A minibinder for a Ciceribacter phage tail assembly protein

The target is a phage tail assembly protein, or possibly one domain of it, from an unclassified Ciceribacter: MTDVIKYTLKSPVNLSSGVKLTEVTLREPEVGDMIAVEDSGGGETARVAHLLARMCDMDRADFALIKSRDAQAMKAKADKKWGNEEQDGGNSPS

The starting design is a helical minibinder of 65 residues: SEEEIIKELEALLAMIENGENFREALKKALEIKERLEASGRETPPVRKIFRRIARVAARKRFANV

Predicted complex (target, then binder):
Amino acid sequence: MTDVIKYTLKSPVNLSSGVKLTEVTLREPEVGDMIAVEDSGGGETARVAHLLARMCDMDRADFALIKSRDAQAMKAKADKKWGNEEQDGGNSPS
Amino acid sequence: SEEEIIKELEALLAMIENGENFREALKKALEIKERLEASGRETPPVRKIFRRIARVAARKRFANV
Repeated sequence: MTDVIKYTLKSPVNLSSGVKLTEVTLREPEVGDMIAVEDSGGGETARVAHLLARMCDMDRADFALIKSRDAQAMKAKADKKWGNEEQDGGNSPS
Repeated sequence: SEEEIIKELEALLAMIENGENFREALKKALEIKERLEASGRETPPVRKIFRRIARVAARKRFANV
């Protein structure tokens, strides 16, 4: 992982553990994450949530507490940073 | 050989970009990655292709929503 996204929740959430979550750190997705997402079933929205949860290193039940506004913002930031092919390679054309 | 691995991974990347056999292409890519990690043969060019595979796949998932 060369870089991460730090994202501050607009709507902090209280996790089932009792922890109050105010900020998440998203890492670059890996091939294993993508397979796990594909194997989990569910619809397209559920798969996106699963992928974001893995990128945050959160279990899916906890991630499900995050509001849609925040999840969409996280998706947009991740897509912008890592959604183009080799842009984080630093030396690759993009 | 490394050259054959790169060619195979590039073919898998193309399948993922097209959406054809998306899940199977990802599974095969992971199998290759695990084999290379076990033998210590994951070189910088190969790592770069694995990163591209993961990013392209993630983009496909993000495009749904």

The site combines a nonpolar patch, including target residues V31, M34, I35, V48, L51, L52 and W82, with acidic groups such as E28, E38, D39, E44 and E85. The binder meets it mainly through helices 2 and 3. All structures and effects on binding described here come from computational prediction, not laboratory measurement. Each variant is made from, and compared with, the parent sequence, meaning the best design so far.

The first variant pairs R23F with R59L. In helix 2, binder R23 lies against target E38 and forms a salt bridge with D39, while R59 in helix 3 touches target G83. The prediction is a large regression from the parent sequence. F23 meets target I35, E38 and D39, and L59 still touches G83. Removing positive charges beside an acidic surface is a likely cost, though the edits cannot be separated.

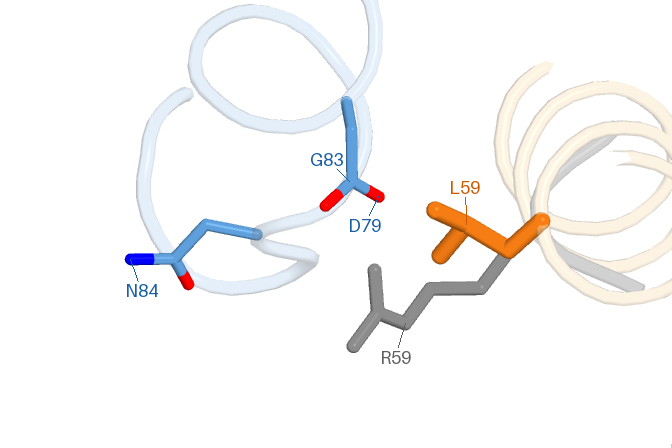
R59L beside target D79, G83 and N84, with the old side chain gray, the new one orange and target residues blue. In every panel, a dashed line is a polar contact in that particular model; the discussion ignores those that don't recur across predictions.

K27R and A57G alter a lysine that grazes target I35 and an alanine resting on M34. In this model, the binder appears no better or worse at binding. R27 gains a salt bridge with target D39, while G57 nearly loses touch with M34. The effects may cancel, or both may be small.

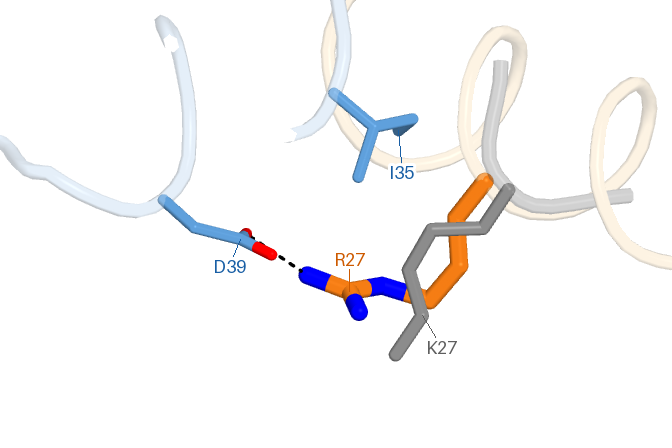
K27R with target I35 and D39.

R23E, L30I and R61A come together. Binder R23 pairs with target D39, binder L30 covers I35, and binder R61 lies on M34 and bridges to E38 and E44. The variant shows a large loss in predicted affinity, and the model cannot place it reliably. A glutamate facing target acids and the removal of a long side chain at 61 are both plausible causes.

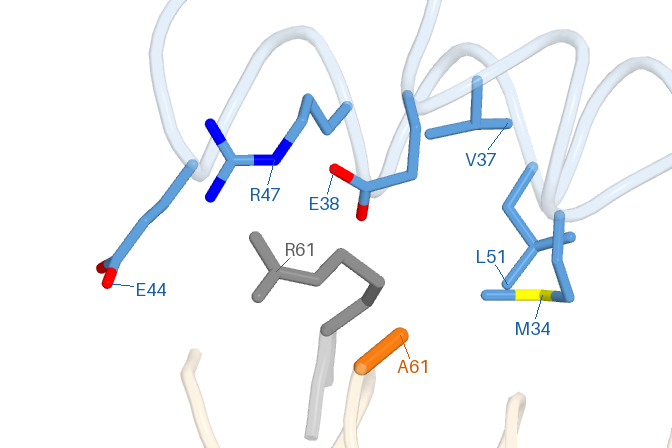
R61A with target M34, V37, E38, E44, R47 and L51.

R55N replaces an arginine that bridges to target E28 and D88 and leans on W82; A57S changes the alanine against M34. The complex is predicted to be about as stable as before. Binder N55 hydrogen-bonds to target E28 and retains W82, and S57 retains M34. The charge at 55 therefore seems dispensable here.

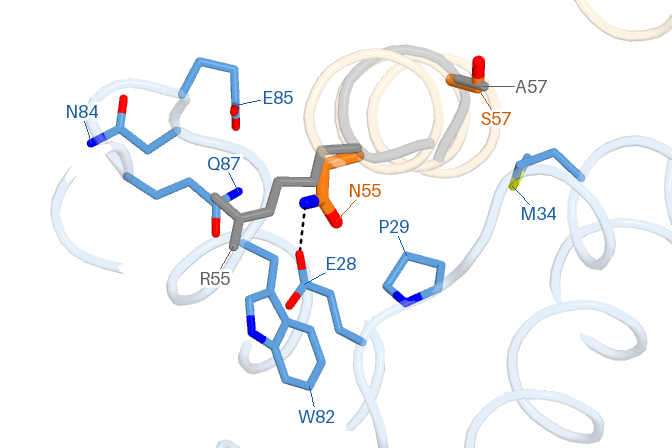
R55N and A57S with target E28, P29, M34, W82, N84, E85 and Q87.

R52N and R55K change the arginine paired with target E85 and the one paired with E28 and D88. The modelled interaction suffers greatly. Binder N52 finds no lasting partner, and K55 keeps only target W82. Since asparagine at 55 is tolerated, the cause may be the edit at 52 or the loss of polar contacts at both positions together.

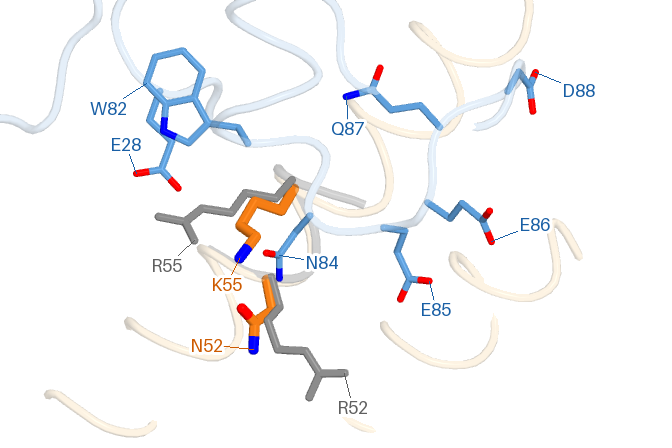
R55K and R52N with target E28, W82 and the stretch from N84 to D88.

E17R, L26R and R51Q replace a glutamate near target E85, a leucine covering M34 and I35, and an arginine paired with E28. Predicted affinity stands far below that of the parent sequence. Binder R17 and R26 form salt bridges with target E85 and E38, but Q51 merely touches E28, and binder R23 loses D39. The new ion pairs probably cannot repay the lost ones and the uncovered nonpolar patch.

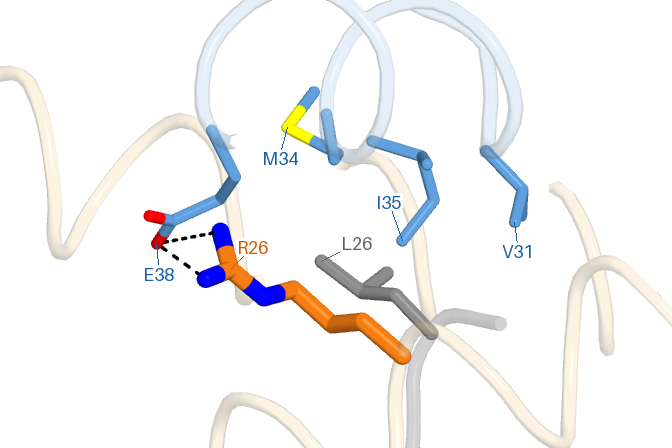
L26R with target V31, M34, I35 and E38.

F62L changes a ring seated in a pocket of target V48, L51, L52, K75, A78 and D79. The model gives a regression from the parent sequence. Binder L62 makes a backbone hydrogen bond with target K75 but no longer reaches V48 or L52, and binder R61 loses its bridge to E44. Leucine is likely too small to fill the pocket.

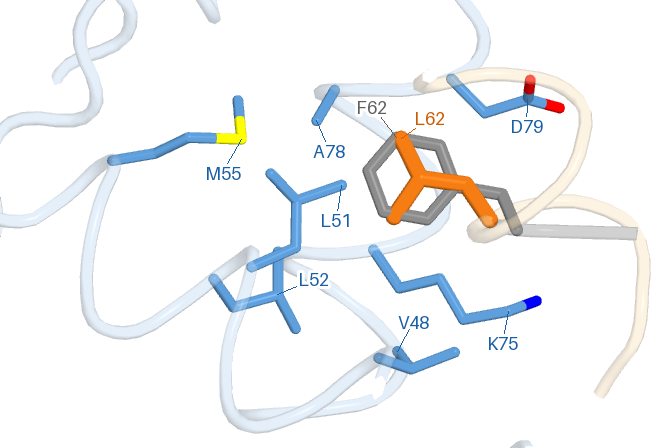
F62L with target V48, L51, L52, M55, K75, A78 and D79.

A58G, R61M and F62Y alter the alanine on target P29, the arginine paired with E38 and E44, and the pocket ring. In this model, the binder appears far worse at binding, and no dependable arrangement of the complex emerges. Glycine may loosen the helix, or the tyrosine hydroxyl may be hard to bury, but there are no reliable contacts to judge by.

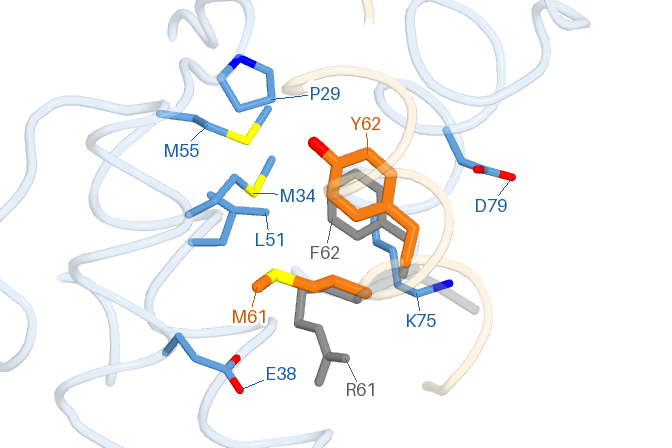
F62Y and R61M with target P29, M34, E38, L51, M55, K75 and D79.

K48R and N64Q change a lysine with no lasting target contact and an asparagine lying against target E44. The variant shows a loss in computed affinity. Binder R48 also finds no partner, Q64 only brushes target E44 and K75, and the bridges from binder R52 to E85 and R61 to E44 disappear. The longer glutamine may fit poorly at the end of helix 3.

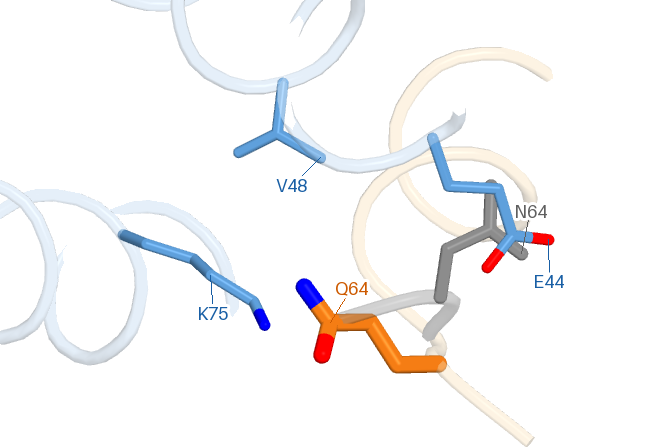
N64Q with target E44, V48 and K75.

R55W replaces the arginine that touches target E28, D88 and W82. The predicted stability of the complex is essentially unchanged. The indole spreads over target P29, A78, D79, W82 and G83, and W55 hydrogen-bonds to the W82 backbone. This probably offsets the lost salt bridges, including that of binder R52, and the packing lost by binder I53 and R61.

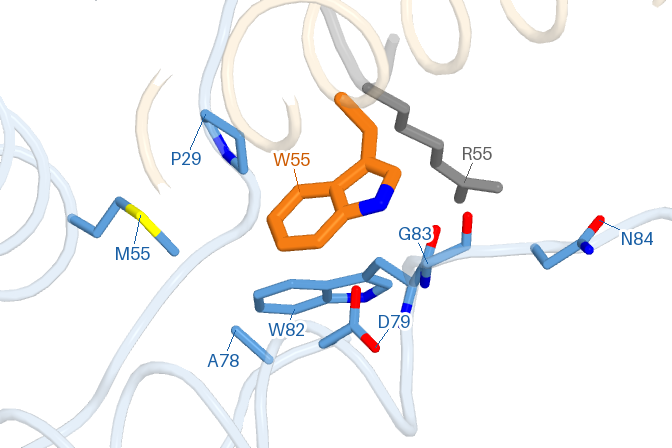
R55W with target P29, M55, A78, D79, W82, G83 and N84.

N64S shortens the side chain lying against target E44. The modelled interaction benefits, and this variant becomes the parent sequence. The serine hydrogen-bonds to target E44, binder V65 also reaches E44, and binder R61 settles onto target V48 and L51. A short hydrogen-bond donor seems to let the helix end sit more snugly, consistent with the poorer contact made by glutamine.

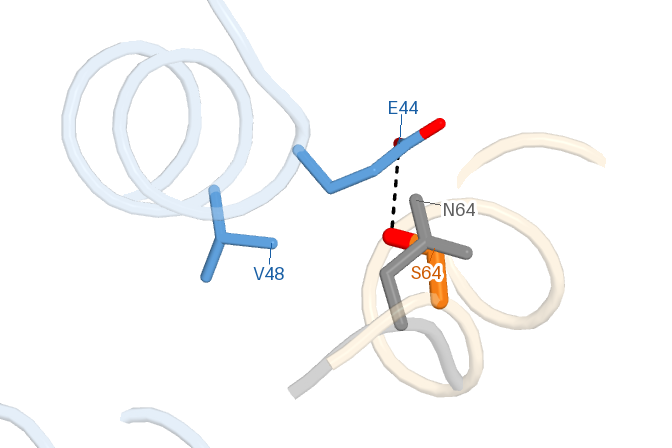
N64S with target E44 and V48.

A58M and R59K follow. In the parent sequence, binder A58 touches target P29 and M34, while R59 bridges to D79 and hydrogen-bonds to the G83 backbone. Predicted affinity stands above that of the parent sequence, and both edits are carried forward. Binder M58 reaches target P29, L51, M55, A78 and W82; K59 stays on G83 and hydrogen-bonds to N84. Methionine filling a nonpolar hollow is an attractive explanation, although neither edit is tested alone.

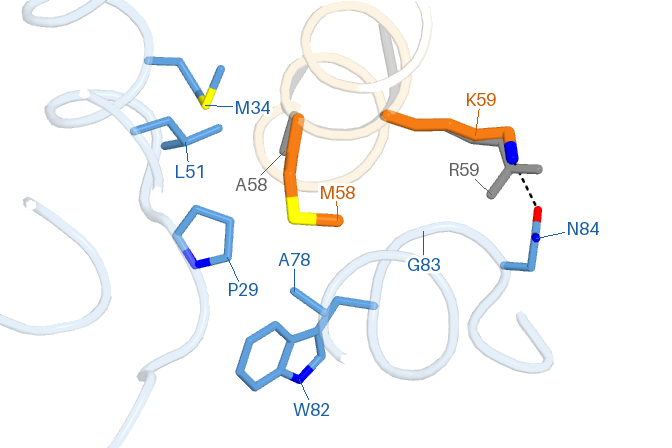
A58M and R59K with target P29, M34, L51, A78, W82, G83 and N84.

F22R and A57R replace the ring against target E38 and the alanine against M34. The prediction is a large regression. Binder R57 bridges to target E38 and E44 but also approaches the like-charged R47. The whole binder shifts, and its R51 loses target E28. Position 57, where glycine and serine are tolerated, may lack room for arginine, though F22R could contribute.

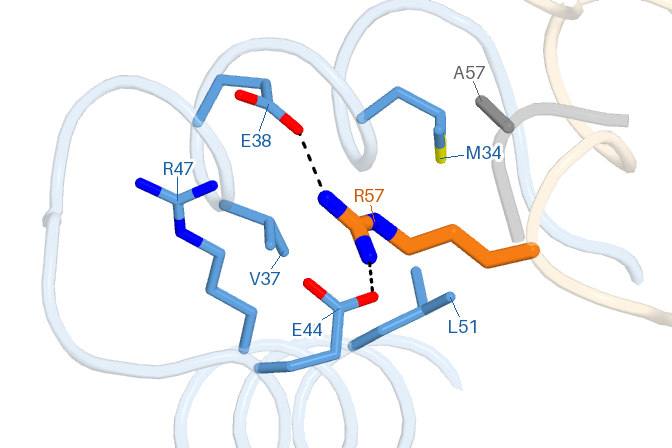
A57R, with the old binder overlaid on the new pose, beside target M34, V37, E38, E44, R47 and L51.

T43S alters a loop residue with no lasting target contact, and R61L replaces an arginine that now bridges to target E38 and lies along R47, V48 and L51. In this model, binding appears about the same. Binder S43 makes no steady contact either, and L61 preserves the packing. Losing the salt bridge may be balanced by relief of repulsion from target R47.

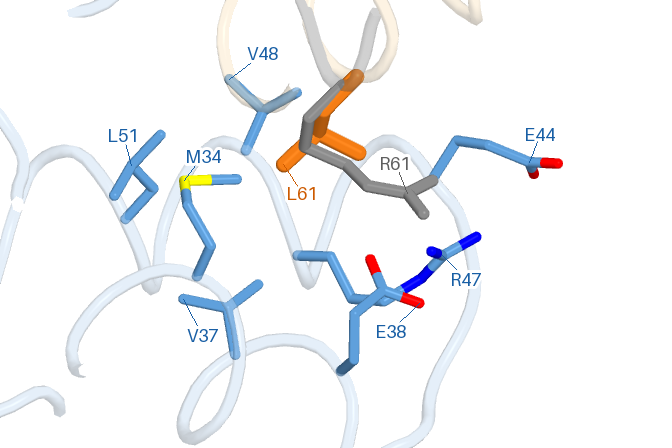
R61L with target M34, V37, E38, E44, R47, V48 and L51.

F22Y and K48D change the ring on target E38 and the unpartnered lysine. The variant shows no real change in predicted affinity. Binder Y22 keeps the contact with E38. Binder D48 comes near the like-charged target D88, but binder R51 gains a bridge to that aspartate, which may compensate.

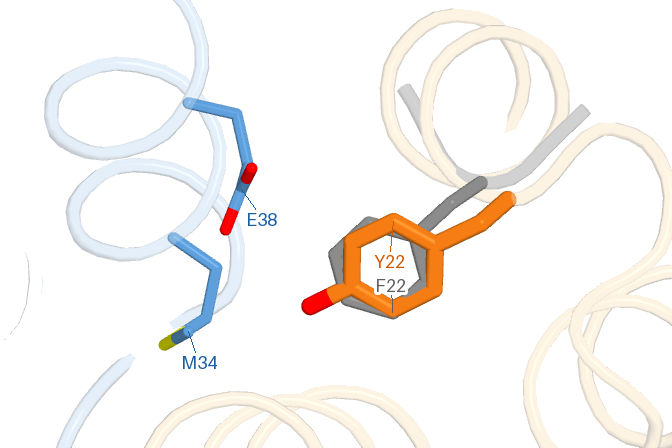
F22Y with target M34 and E38.

R61Y and F62Y replace the arginine along target R47, V48 and L51 and the neighboring pocket phenylalanine. Together they are predicted to destabilize the complex severely. Binder Y61 lies on target M34, V37 and L51 and hydrogen-bonds to E38, Y62 stays in the pocket and adds target M55, and binder S64 loses its packing on E44. The contacts do not readily explain so large a drop; a buried hydroxyl or crowding between rings is possible.

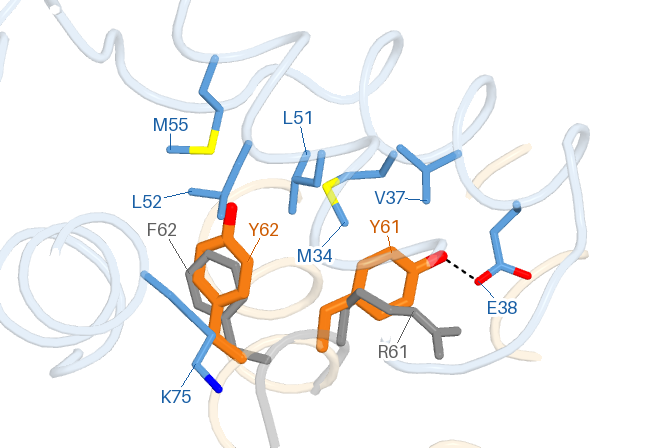
F62Y and R61Y with target M34, V37, E38, L51, L52, M55 and K75.

K48D, now alone, reverses the charge of the unpartnered lysine. The computed interaction is essentially unaffected. The aspartate has no persistent target contact either, suggesting that binder position 48 lies outside the working interface.

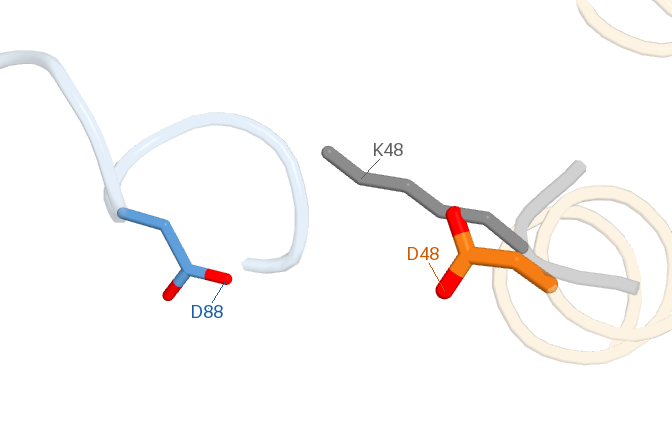
K48D with target D88.

K27R, V56A and A57G change the lysine grazing target I35, a valine with no lasting target contact, and the alanine on M34. Predicted affinity stands above that of the parent sequence, and all three edits are kept. Binder R27 bridges to target D39, A56 has no steady partner, and G57 only skims M34. K27R with A57G is neutral in the starting design, so the gain may depend on V56A or on the edits adopted since; the contacts do not say which.

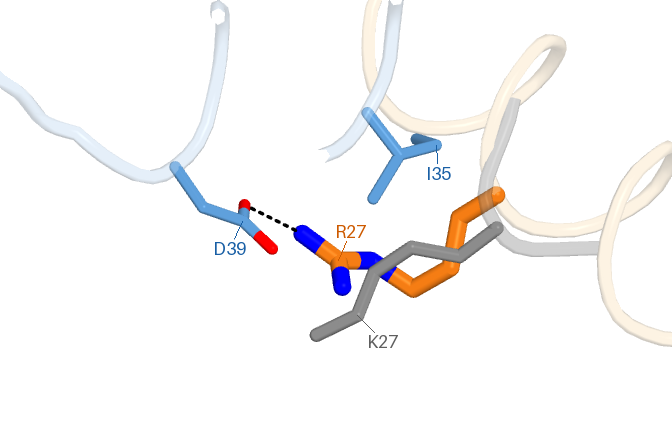
K27R with target I35 and D39.

L26V, R51Q and F62R alter the leucine on target M34 and I35, the arginine paired with E28, and the pocket ring. The model gives a large regression from the parent sequence. Binder V26 keeps its partners and Q51 hydrogen-bonds to target E28, but R62 only brushes K75 and D79, and binder R61 loses target V48 and L51. Vacating the pocket is the likeliest cost, as the leucine variant at 62 also suggests.

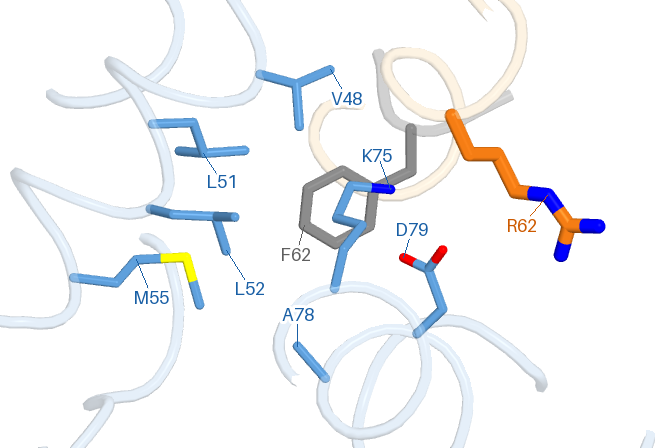
F62R with target V48, L51, L52, M55, K75, A78 and D79.

The best design overall carries K27R, V56A, A57G, A58M, R59K and N64S. It has a confidently modelled interface and is predicted to bind far better than the starting design: SEEEIIKELEALLAMIENGENFREALRKALEIKERLEASGRETPPVRKIFRRIARAGMKKRFASV

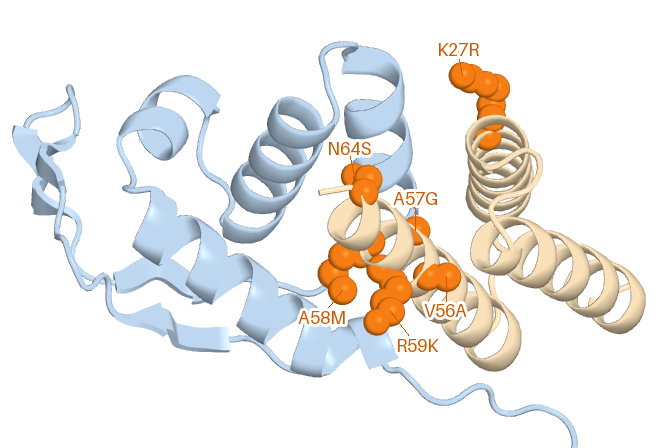
The final complex, with the target pale blue, the binder pale orange and side chains that differ from the start as orange spheres.

For this target, the predictions favor nonpolar anchors on helix 3, flanked by positive charge. Phenylalanine at binder position 62 fills the pocket around target V48, L51 and L52, and methionine at 58 extends the packing toward P29 and W82. Position 61 suits arginine or leucine lying along target V48 and L51, and 64 suits a short hydrogen-bond donor for target E44. On helix 2, leucines at 26 and 30 cover the patch around target I35. Arginines at binder positions 23 and 27 pair with target D39, and one at 51 pairs with E28. Binder position 48 tolerates a charge reversal, 55 accepts asparagine or tryptophan, and 57 seems best kept small.

The predictions disfavor leucine at 62 and, on evidence from combined edits only, tyrosine or arginine there, arginine at 26 or 57, and loss of the arginines at 23 or 51. Extra salt bridges do not appear to make up for disturbed packing.